User: The target is an ABM domain-containing protein from Dermatophilaceae. Which part of its surface does this antibody Fv cover?

Target: MTSFYAEFTAAAGREDDCARLVADYTQATRAEEGCVVFEPYVERDRPRRYFIYEVYEDDQAFADHVASPHGVQFNEQLGDVIEEDASRLKFLDRPPLND

Starting design: VH: DVQLQESGPSLVKPSQTLSLTCSVTGDSISSHFWSWIRKFPGNRLEYMGYVFSSSVPLYNPSLKSRISITRDTSKNQYYLDLNSVTTEDTATYYCANFYTPYWGQGTLVTVSA VL: DIVLTQSPATLSVTPGNSVSLSCRASQSVGNLLHWYQQKSHESPRLLIKASNKRPSGIPSRFSGSGSGTDFTLSINSVETEDFGMYFCQQLYSPPYTFGGGTKLEIK

Modelled complex:
């Protein structure tokens, strides 16, 4: 399993464009065979702040996702509508759990 | 204000490994796609591959048995290793960001006996 | 691999005239095509992204059009600083190949 979250902030005045990009990307990404989880959120008190939780079956499934036409399209267009240069990804491991 | 700078040897002997470094300033390499591209004599450009975060690198299939692209986030650098070079690997090598307009200045590597 | 065929190979133009450069893909690439300019002794410079979008800092005399397999870069009223090589690159399917280039030179 390859798990991470992505963060970015919609630019002021570009909120609807960013939401449209994320919605289209969500639909296409969830259709990928190797996508296990793709769940976008915005922060309640900062609704321009996106947090997207993502899980892919393995590192190759993630590599295939980022090289897909919809992946390239999204990353190409996202930089035009966010405050950052690109989304920021933070990769995750499961902590040891005592249960 | 992202800047990329290639460094490494300008002359490599046939059968050796060509090793180049891209040093990135003005942003962290951990969140972006970082490419190697080369330009042969005669103005032909070849996309060699990229590395992205913790993902499996993407390589041009024509180079897959010889190429390795790696990174060191603590140094904010990424690397090209090209094994078993021949004179046909003589080219100007560029590091570049895949999605944004940042390219290095390029470094000419000559493969010659 | 997706082959990009650029034509003409060389284009001679008098400054002030307008030109169009062609890039043809061996299969559809949607709108995932970039145009680059490379002058002598310089790195490539992104001119047009995603077929028709002009990045910040690129003069308005440059424009792009097309989708699928046929793409055009247009330069209205060529200036002396525009001479050099022009390349297209597809971003639809790895490996992300480049065209063979068009040399724009003074007539």

Model: It covers a largely helical stretch from D59 to D80, a loop from D85 to S87, and a strand from R88 to F91. This surface mixes hydrophobic side chains, such as F62, V66, V72 and L89, with several acidic ones. All structures and binding outcomes here are computed predictions, not experimental measurements. Residues are numbered sequentially along each chain, not by an antibody convention.

User: With the start as the working design, what does light-chain L32F do?

Model: Predicted affinity falls sharply. In CDR-L1, the leucine rests against the target's P69 and Q73, and with phenylalanine the model finds no reliable binding arrangement. A rigid ring may be too bulky there.

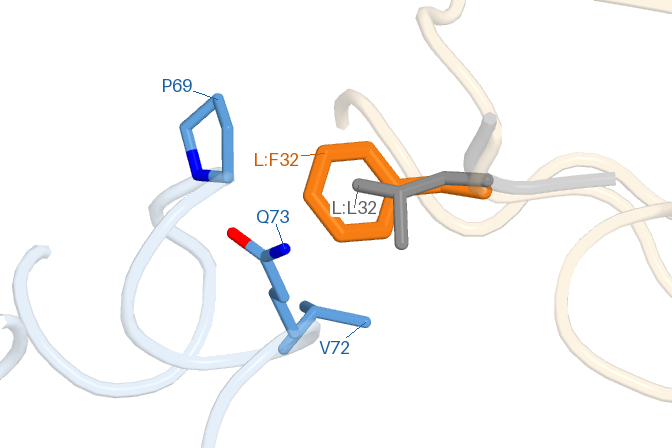
Light-chain L32F near target P69, V72 and Q73, with the old side chain gray, the new one orange and the target's residues blue. Throughout, dashed lines are the polar contacts of just the one model drawn; some don't hold up in repeat predictions, and the text doesn't count them.

User: What about light-chain Y92A?

Model: The variant is much less likely to bind, by the model. This CDR-L3 tyrosine lies against target P69, and aromatic rings pair well with proline. Alanine probably leaves that surface uncovered, though the variant's placement is too uncertain to tell.

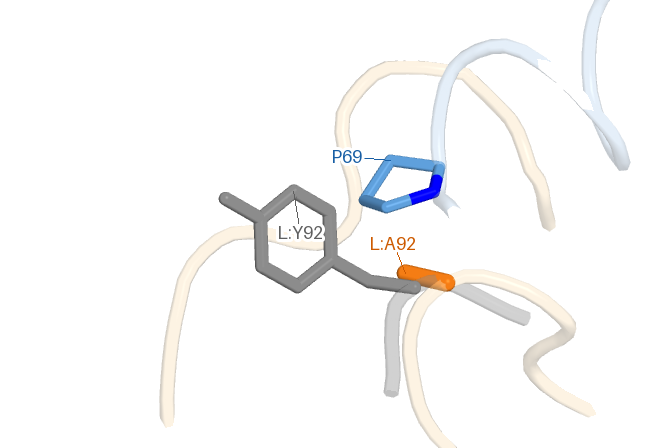
Light-chain Y92A beside target P69.

User: And light-chain K53H/L91T?

Model: Predicted affinity drops steeply. K53 in CDR-L2 only grazes target Q77, while L91 in CDR-L3 meets target V72. The smaller, more polar threonine could weaken that hydrophobic contact, but no dependable complex emerges and neither mutation is tried alone.

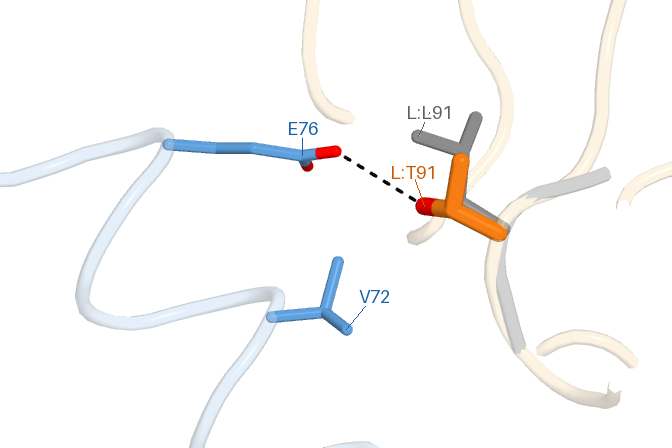
Light-chain L91T with target V72 and E76.

User: How does heavy-chain F33W fare?

Model: It is less likely to bind, by the model. Both rings at this CDR-H1 position touch target V66, so the contacts do not explain the decline. Tryptophan may simply fit less comfortably.

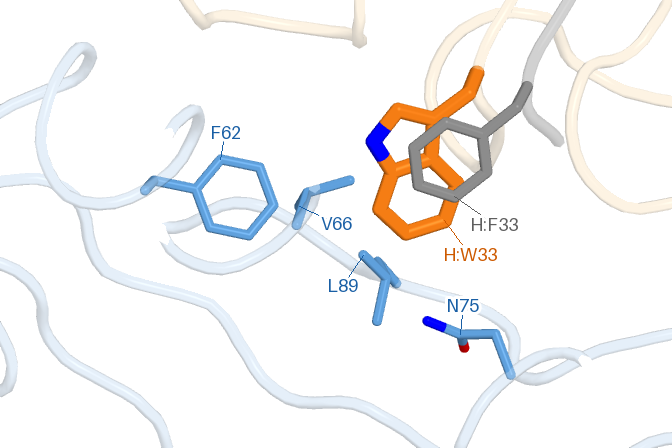
Heavy-chain F33W among target F62, V66, N75 and L89.

User: What happens with heavy-chain V56K?

Model: There is a large fall in predicted affinity. The CDR-H2 valine sits against target D59, so lysine might seem a natural salt-bridge partner, yet the model cannot place the variant with confidence. A compact nonpolar side chain may matter more than opposite charge.

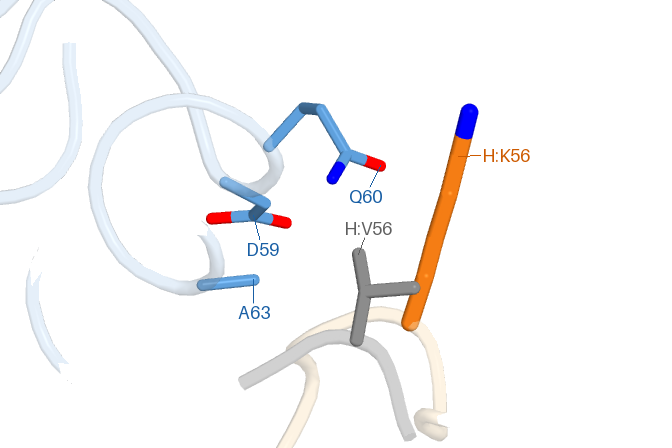
Heavy-chain V56K, laid onto the earlier design's pose, near target D59, Q60 and A63.

User: And light-chain L32V/P94Y?

Model: The pair makes binding far less likely, by the model, and leaves no trustworthy complex. Valine may be too short to keep L32's contacts with target P69 and Q73. Tyrosine could also reshape CDR-L3, where P94 just brushes target A67. Either could be responsible.

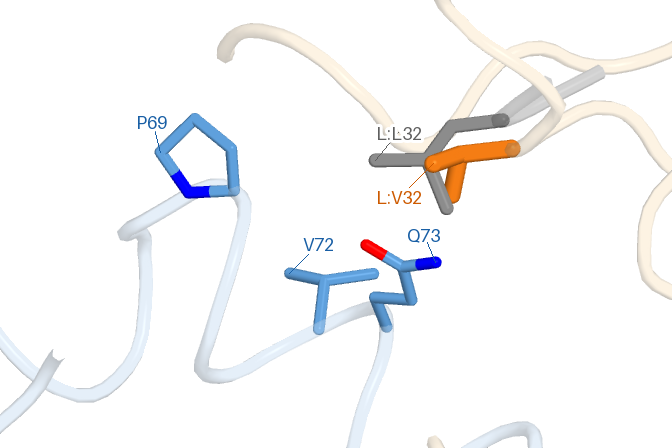
Light-chain L32V facing target P69, V72 and Q73.

User: What does heavy-chain S31Y do?

Model: Predicted affinity rises sharply. The CDR-H1 serine only skims target S87, R88 and L89, whereas tyrosine settles against R88. Neighboring heavy-chain H32 also gains a hydrogen bond to target D85. An aromatic face suits arginine's long, flat-tipped side chain, which plausibly helps anchor the loop. The S31Y variant becomes the working design.

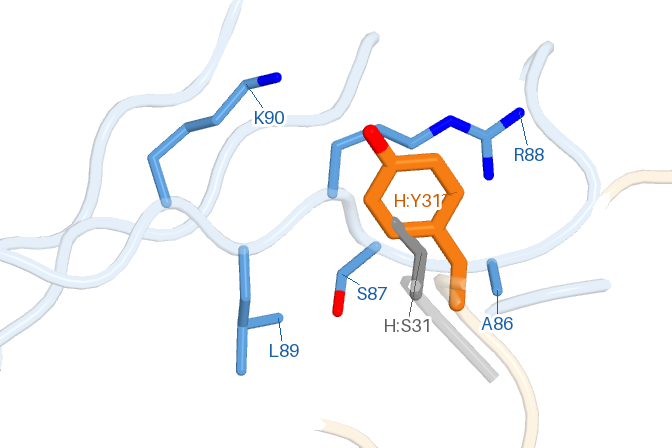
Heavy-chain S31Y along target A86, S87, R88, L89 and K90.

User: What comes of adding heavy-chain P101Q?

Model: The design becomes much less likely to bind, by the model. This CDR-H3 proline has no lasting target contact, and glutamine hardly reaches target D85. Heavy-chain Y99 gains a hydrogen bond to target N75 but loses V72, while heavy-chain D27 forms a salt bridge with target R88. Proline may help by shaping the loop.

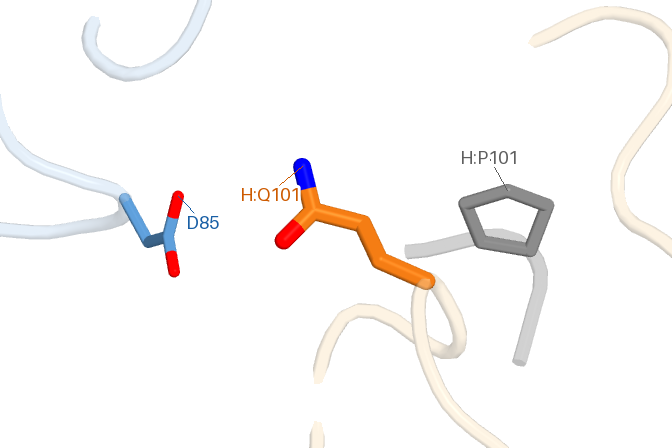
Heavy-chain P101Q near target D85.

User: How about heavy-chain F33L/F52L?

Model: Predicted affinity falls a long way. L33 still meets target V66, but position 52 in CDR-H2 goes from covering target F62, V66 and L89 to touching only F62. Heavy-chain S53 also loses target F91, though heavy-chain F98 picks up V72. Two leucines probably cover this hydrophobic patch less fully than two rings.

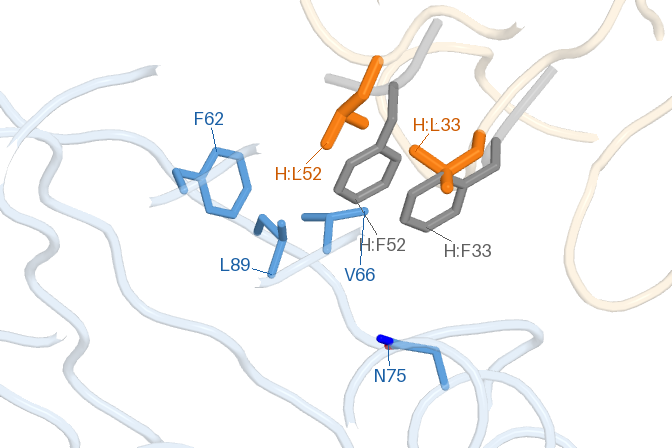
Heavy-chain F33L/F52L with target F62, V66, N75 and L89.

User: And heavy-chain L58Y with light-chain P94L?

Model: By the model, binding is far less likely. The original residues, in CDR-H2 and CDR-L3, each lightly touch target A67, and the variant has no well-defined placement. Crowding or an altered loop is possible, but those faint contacts do not settle the cause.

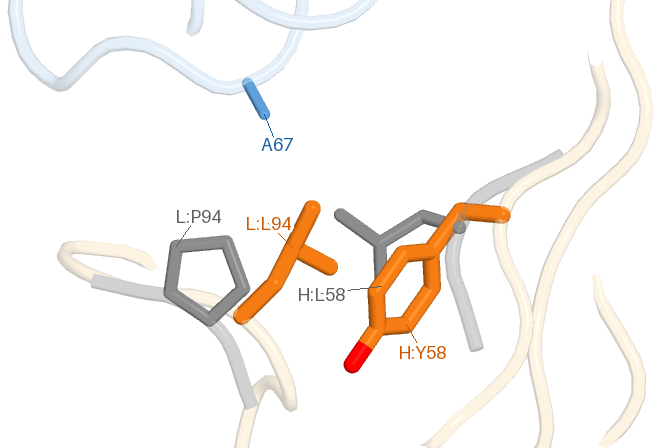
Heavy-chain L58Y and light-chain P94L around target A67.

User: What does heavy-chain F33L/Y99L give?

Model: It gives a steep drop in predicted affinity. L33 keeps target V66, but Y99 in CDR-H3 spans target V72, N75 and E76, and leucine retains only N75. Light-chain H34 loses its hydrogen bond to E76, and heavy-chain S54 loses target F91. New contacts, including a salt bridge from light-chain K49 to E76, apparently do not compensate.

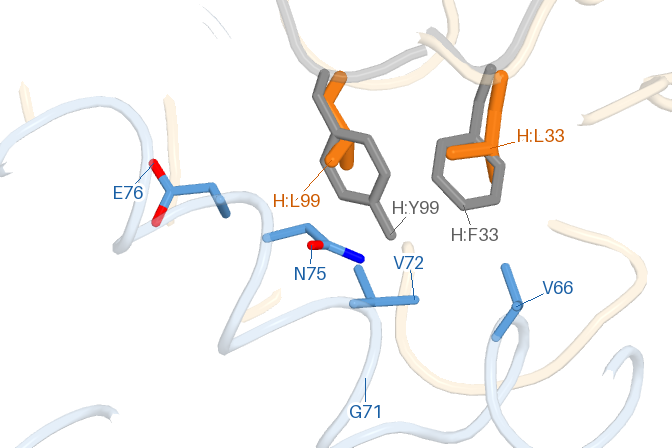
Heavy-chain F33L/Y99L against target V66, G71, V72, N75 and E76.

User: What about heavy-chain F52L alone?

Model: This variant is much less likely to bind, by the model. Leucine again keeps target F62 and gives up V66 and L89, and heavy-chain H32 loses its hydrogen bond to target D85 while gaining contact with A86. The phenylalanine seems valuable because it bridges helix and strand.

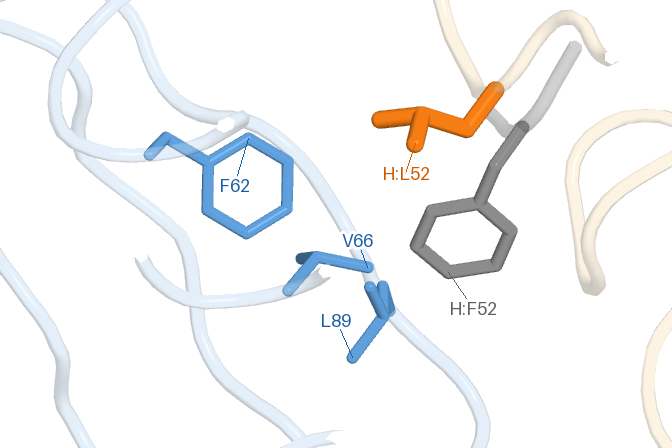
Heavy-chain F52L beside target F62, V66 and L89.

User: And heavy-chain Y99L alone?

Model: Predicted affinity falls. Leucine loses target V72 and E76, and E76 exchanges its hydrogen bond with light-chain H34 for a salt bridge with light-chain K49. Tyrosine's broad ring and polar tip probably suit this mixed surface better. The fall is smaller than with F33L/Y99L, suggesting that F33L carries its own cost.

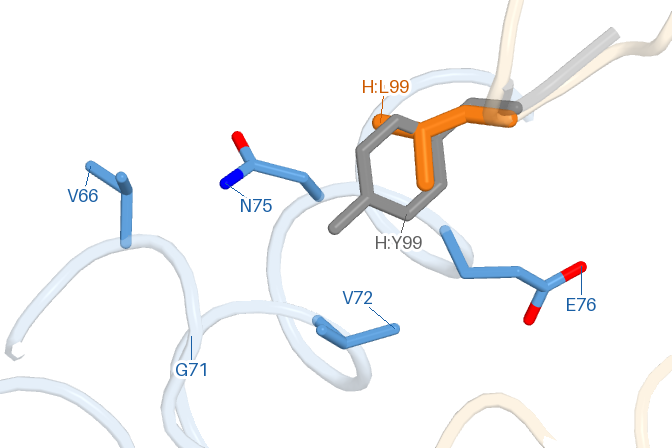
Heavy-chain Y99L near target V66, G71, V72, N75 and E76.

User: How does heavy-chain Y99L/P101Q do?

Model: It is less likely to bind than the working design, by the model. L99 holds target N75 and E76 but not V72, and Q101 grazes E76. CDR-H1 shifts its contacts: heavy-chain H32 leaves target D85, D27 pairs with target R88, and Y31 gains target K90 and a backbone hydrogen bond to L89. These gains may soften the loss, though it is unclear why the pair costs less than P101Q alone.

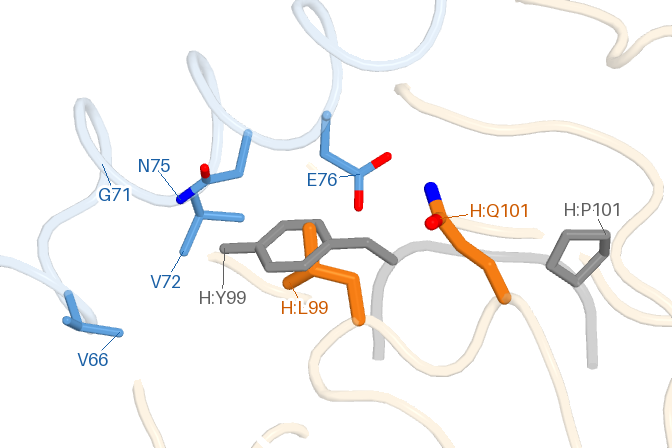
Heavy-chain Y99L/P101Q with target V66, G71, V72, N75 and E76.

User: What about heavy-chain V56W?

Model: Predicted affinity falls heavily. Tryptophan reaches beyond target D59 to T2, F62 and F91, but heavy-chain S54 loses F91 and heavy-chain H32 loses D85. The large ring may displace its neighbors, and even a new salt bridge between heavy-chain D27 and target R88 does not appear to offset that.

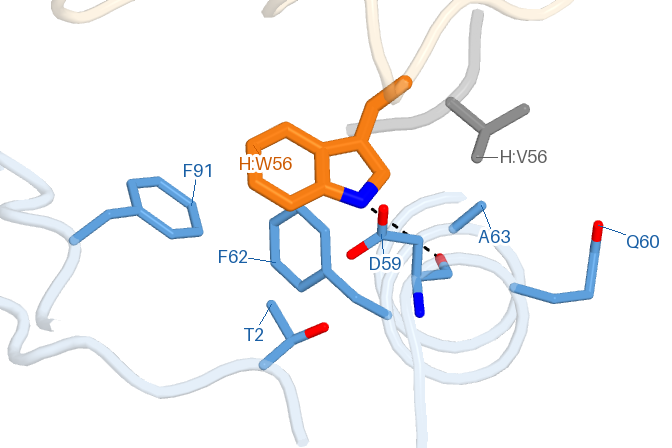
Heavy-chain V56W among target T2, D59, Q60, F62, A63 and F91.

User: And light-chain Y96G?

Model: The model makes binding far less likely and offers no convincing complex. This CDR-L3 tyrosine forms a hydrogen bond to the backbone of target A67. Glycine removes that side chain altogether and may also loosen the loop.

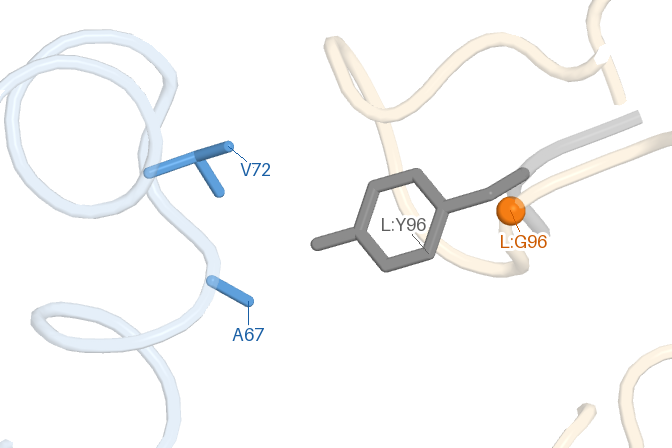
Light-chain Y96G near target A67 and V72.

User: What happens with heavy-chain Y99L and light-chain P94L?

Model: The fall in predicted affinity is large. L99 keeps only target N75, and L94 loses proline's faint contact with target A67. Since Y99L alone costs less, P94L probably adds to the loss, perhaps by relaxing CDR-L3.

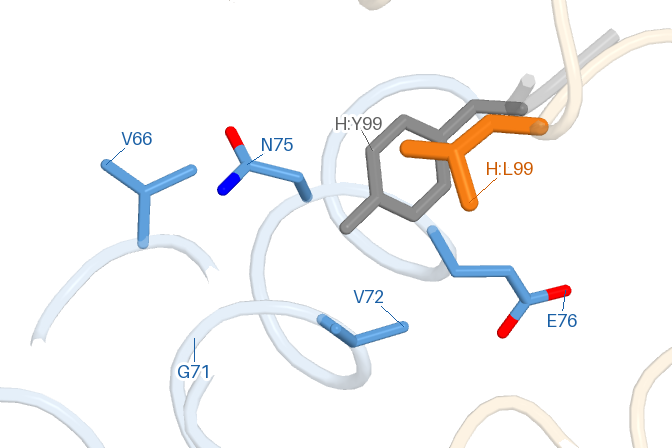
Heavy-chain Y99L facing target V66, G71, V72, N75 and E76.

User: How about heavy-chain S30R/V56I?

Model: Predicted affinity rises. Neither serine nor arginine at position 30 in CDR-H1 touches the target consistently. Isoleucine keeps target D59 and extends to Q60, although heavy-chain F52 loses target F62. A slightly longer branched side chain may fit well, and arginine could favor this acidic target from a distance, but neither mutation is tried alone. Both join the working design.

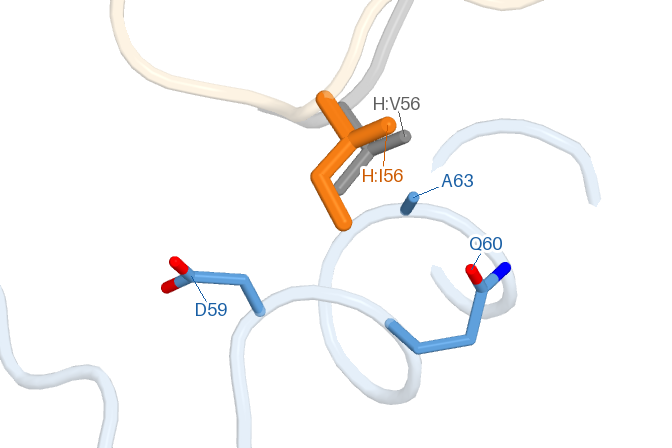
Heavy-chain V56I beside target D59, Q60 and A63.

User: Which design is best overall?

Model: It is the one carrying heavy-chain S30R/S31Y/V56I. By the model, it is much more likely to bind than the start, and its interface is predicted with confidence.

Final design: VH: DVQLQESGPSLVKPSQTLSLTCSVTGDSIRYHFWSWIRKFPGNRLEYMGYVFSSSIPLYNPSLKSRISITRDTSKNQYYLDLNSVTTEDTATYYCANFYTPYWGQGTLVTVSA VL: DIVLTQSPATLSVTPGNSVSLSCRASQSVGNLLHWYQQKSHESPRLLIKASNKRPSGIPSRFSGSGSGTDFTLSINSVETEDFGMYFCQQLYSPPYTFGGGTKLEIK

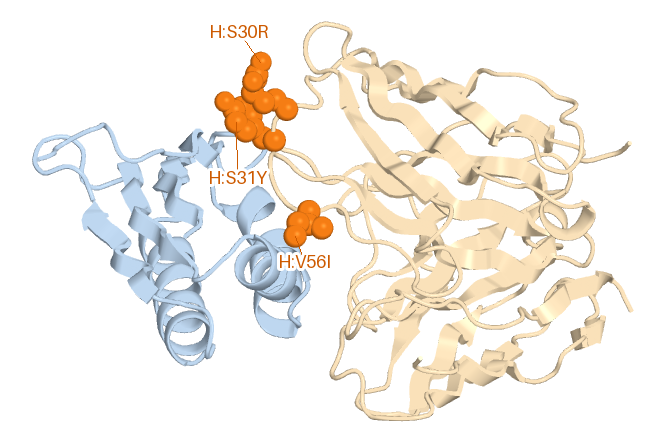
The final complex, with the target pale blue, the binder pale orange and the side chains that differ from the start as orange spheres.

User: So what does this target want from a binder?

Model: The predictions favor aromatic side chains across the heavy chain: Y31 against target R88, F33 on V66, F52 across V66 and L89, and Y99 along V72, N75 and E76. Heavy-chain position 56, beside target D59, seems to suit a branched aliphatic residue.

In the light chain, they favor L32 and Y92 around target P69, and Y96 for its hydrogen bond to the A67 backbone. L91 on target V72 looks worth keeping too, though it changes only as part of a pair.

They disfavor trimming the contacting rings, adding bulk at light-chain 32 or heavy-chain 33, and placing lysine or tryptophan at heavy-chain 56. Replacing heavy-chain P101, and probably light-chain P94, is also costly despite how little they touch. Extra contacts or salt bridges are no guarantee of higher predicted affinity when existing contacts are lost.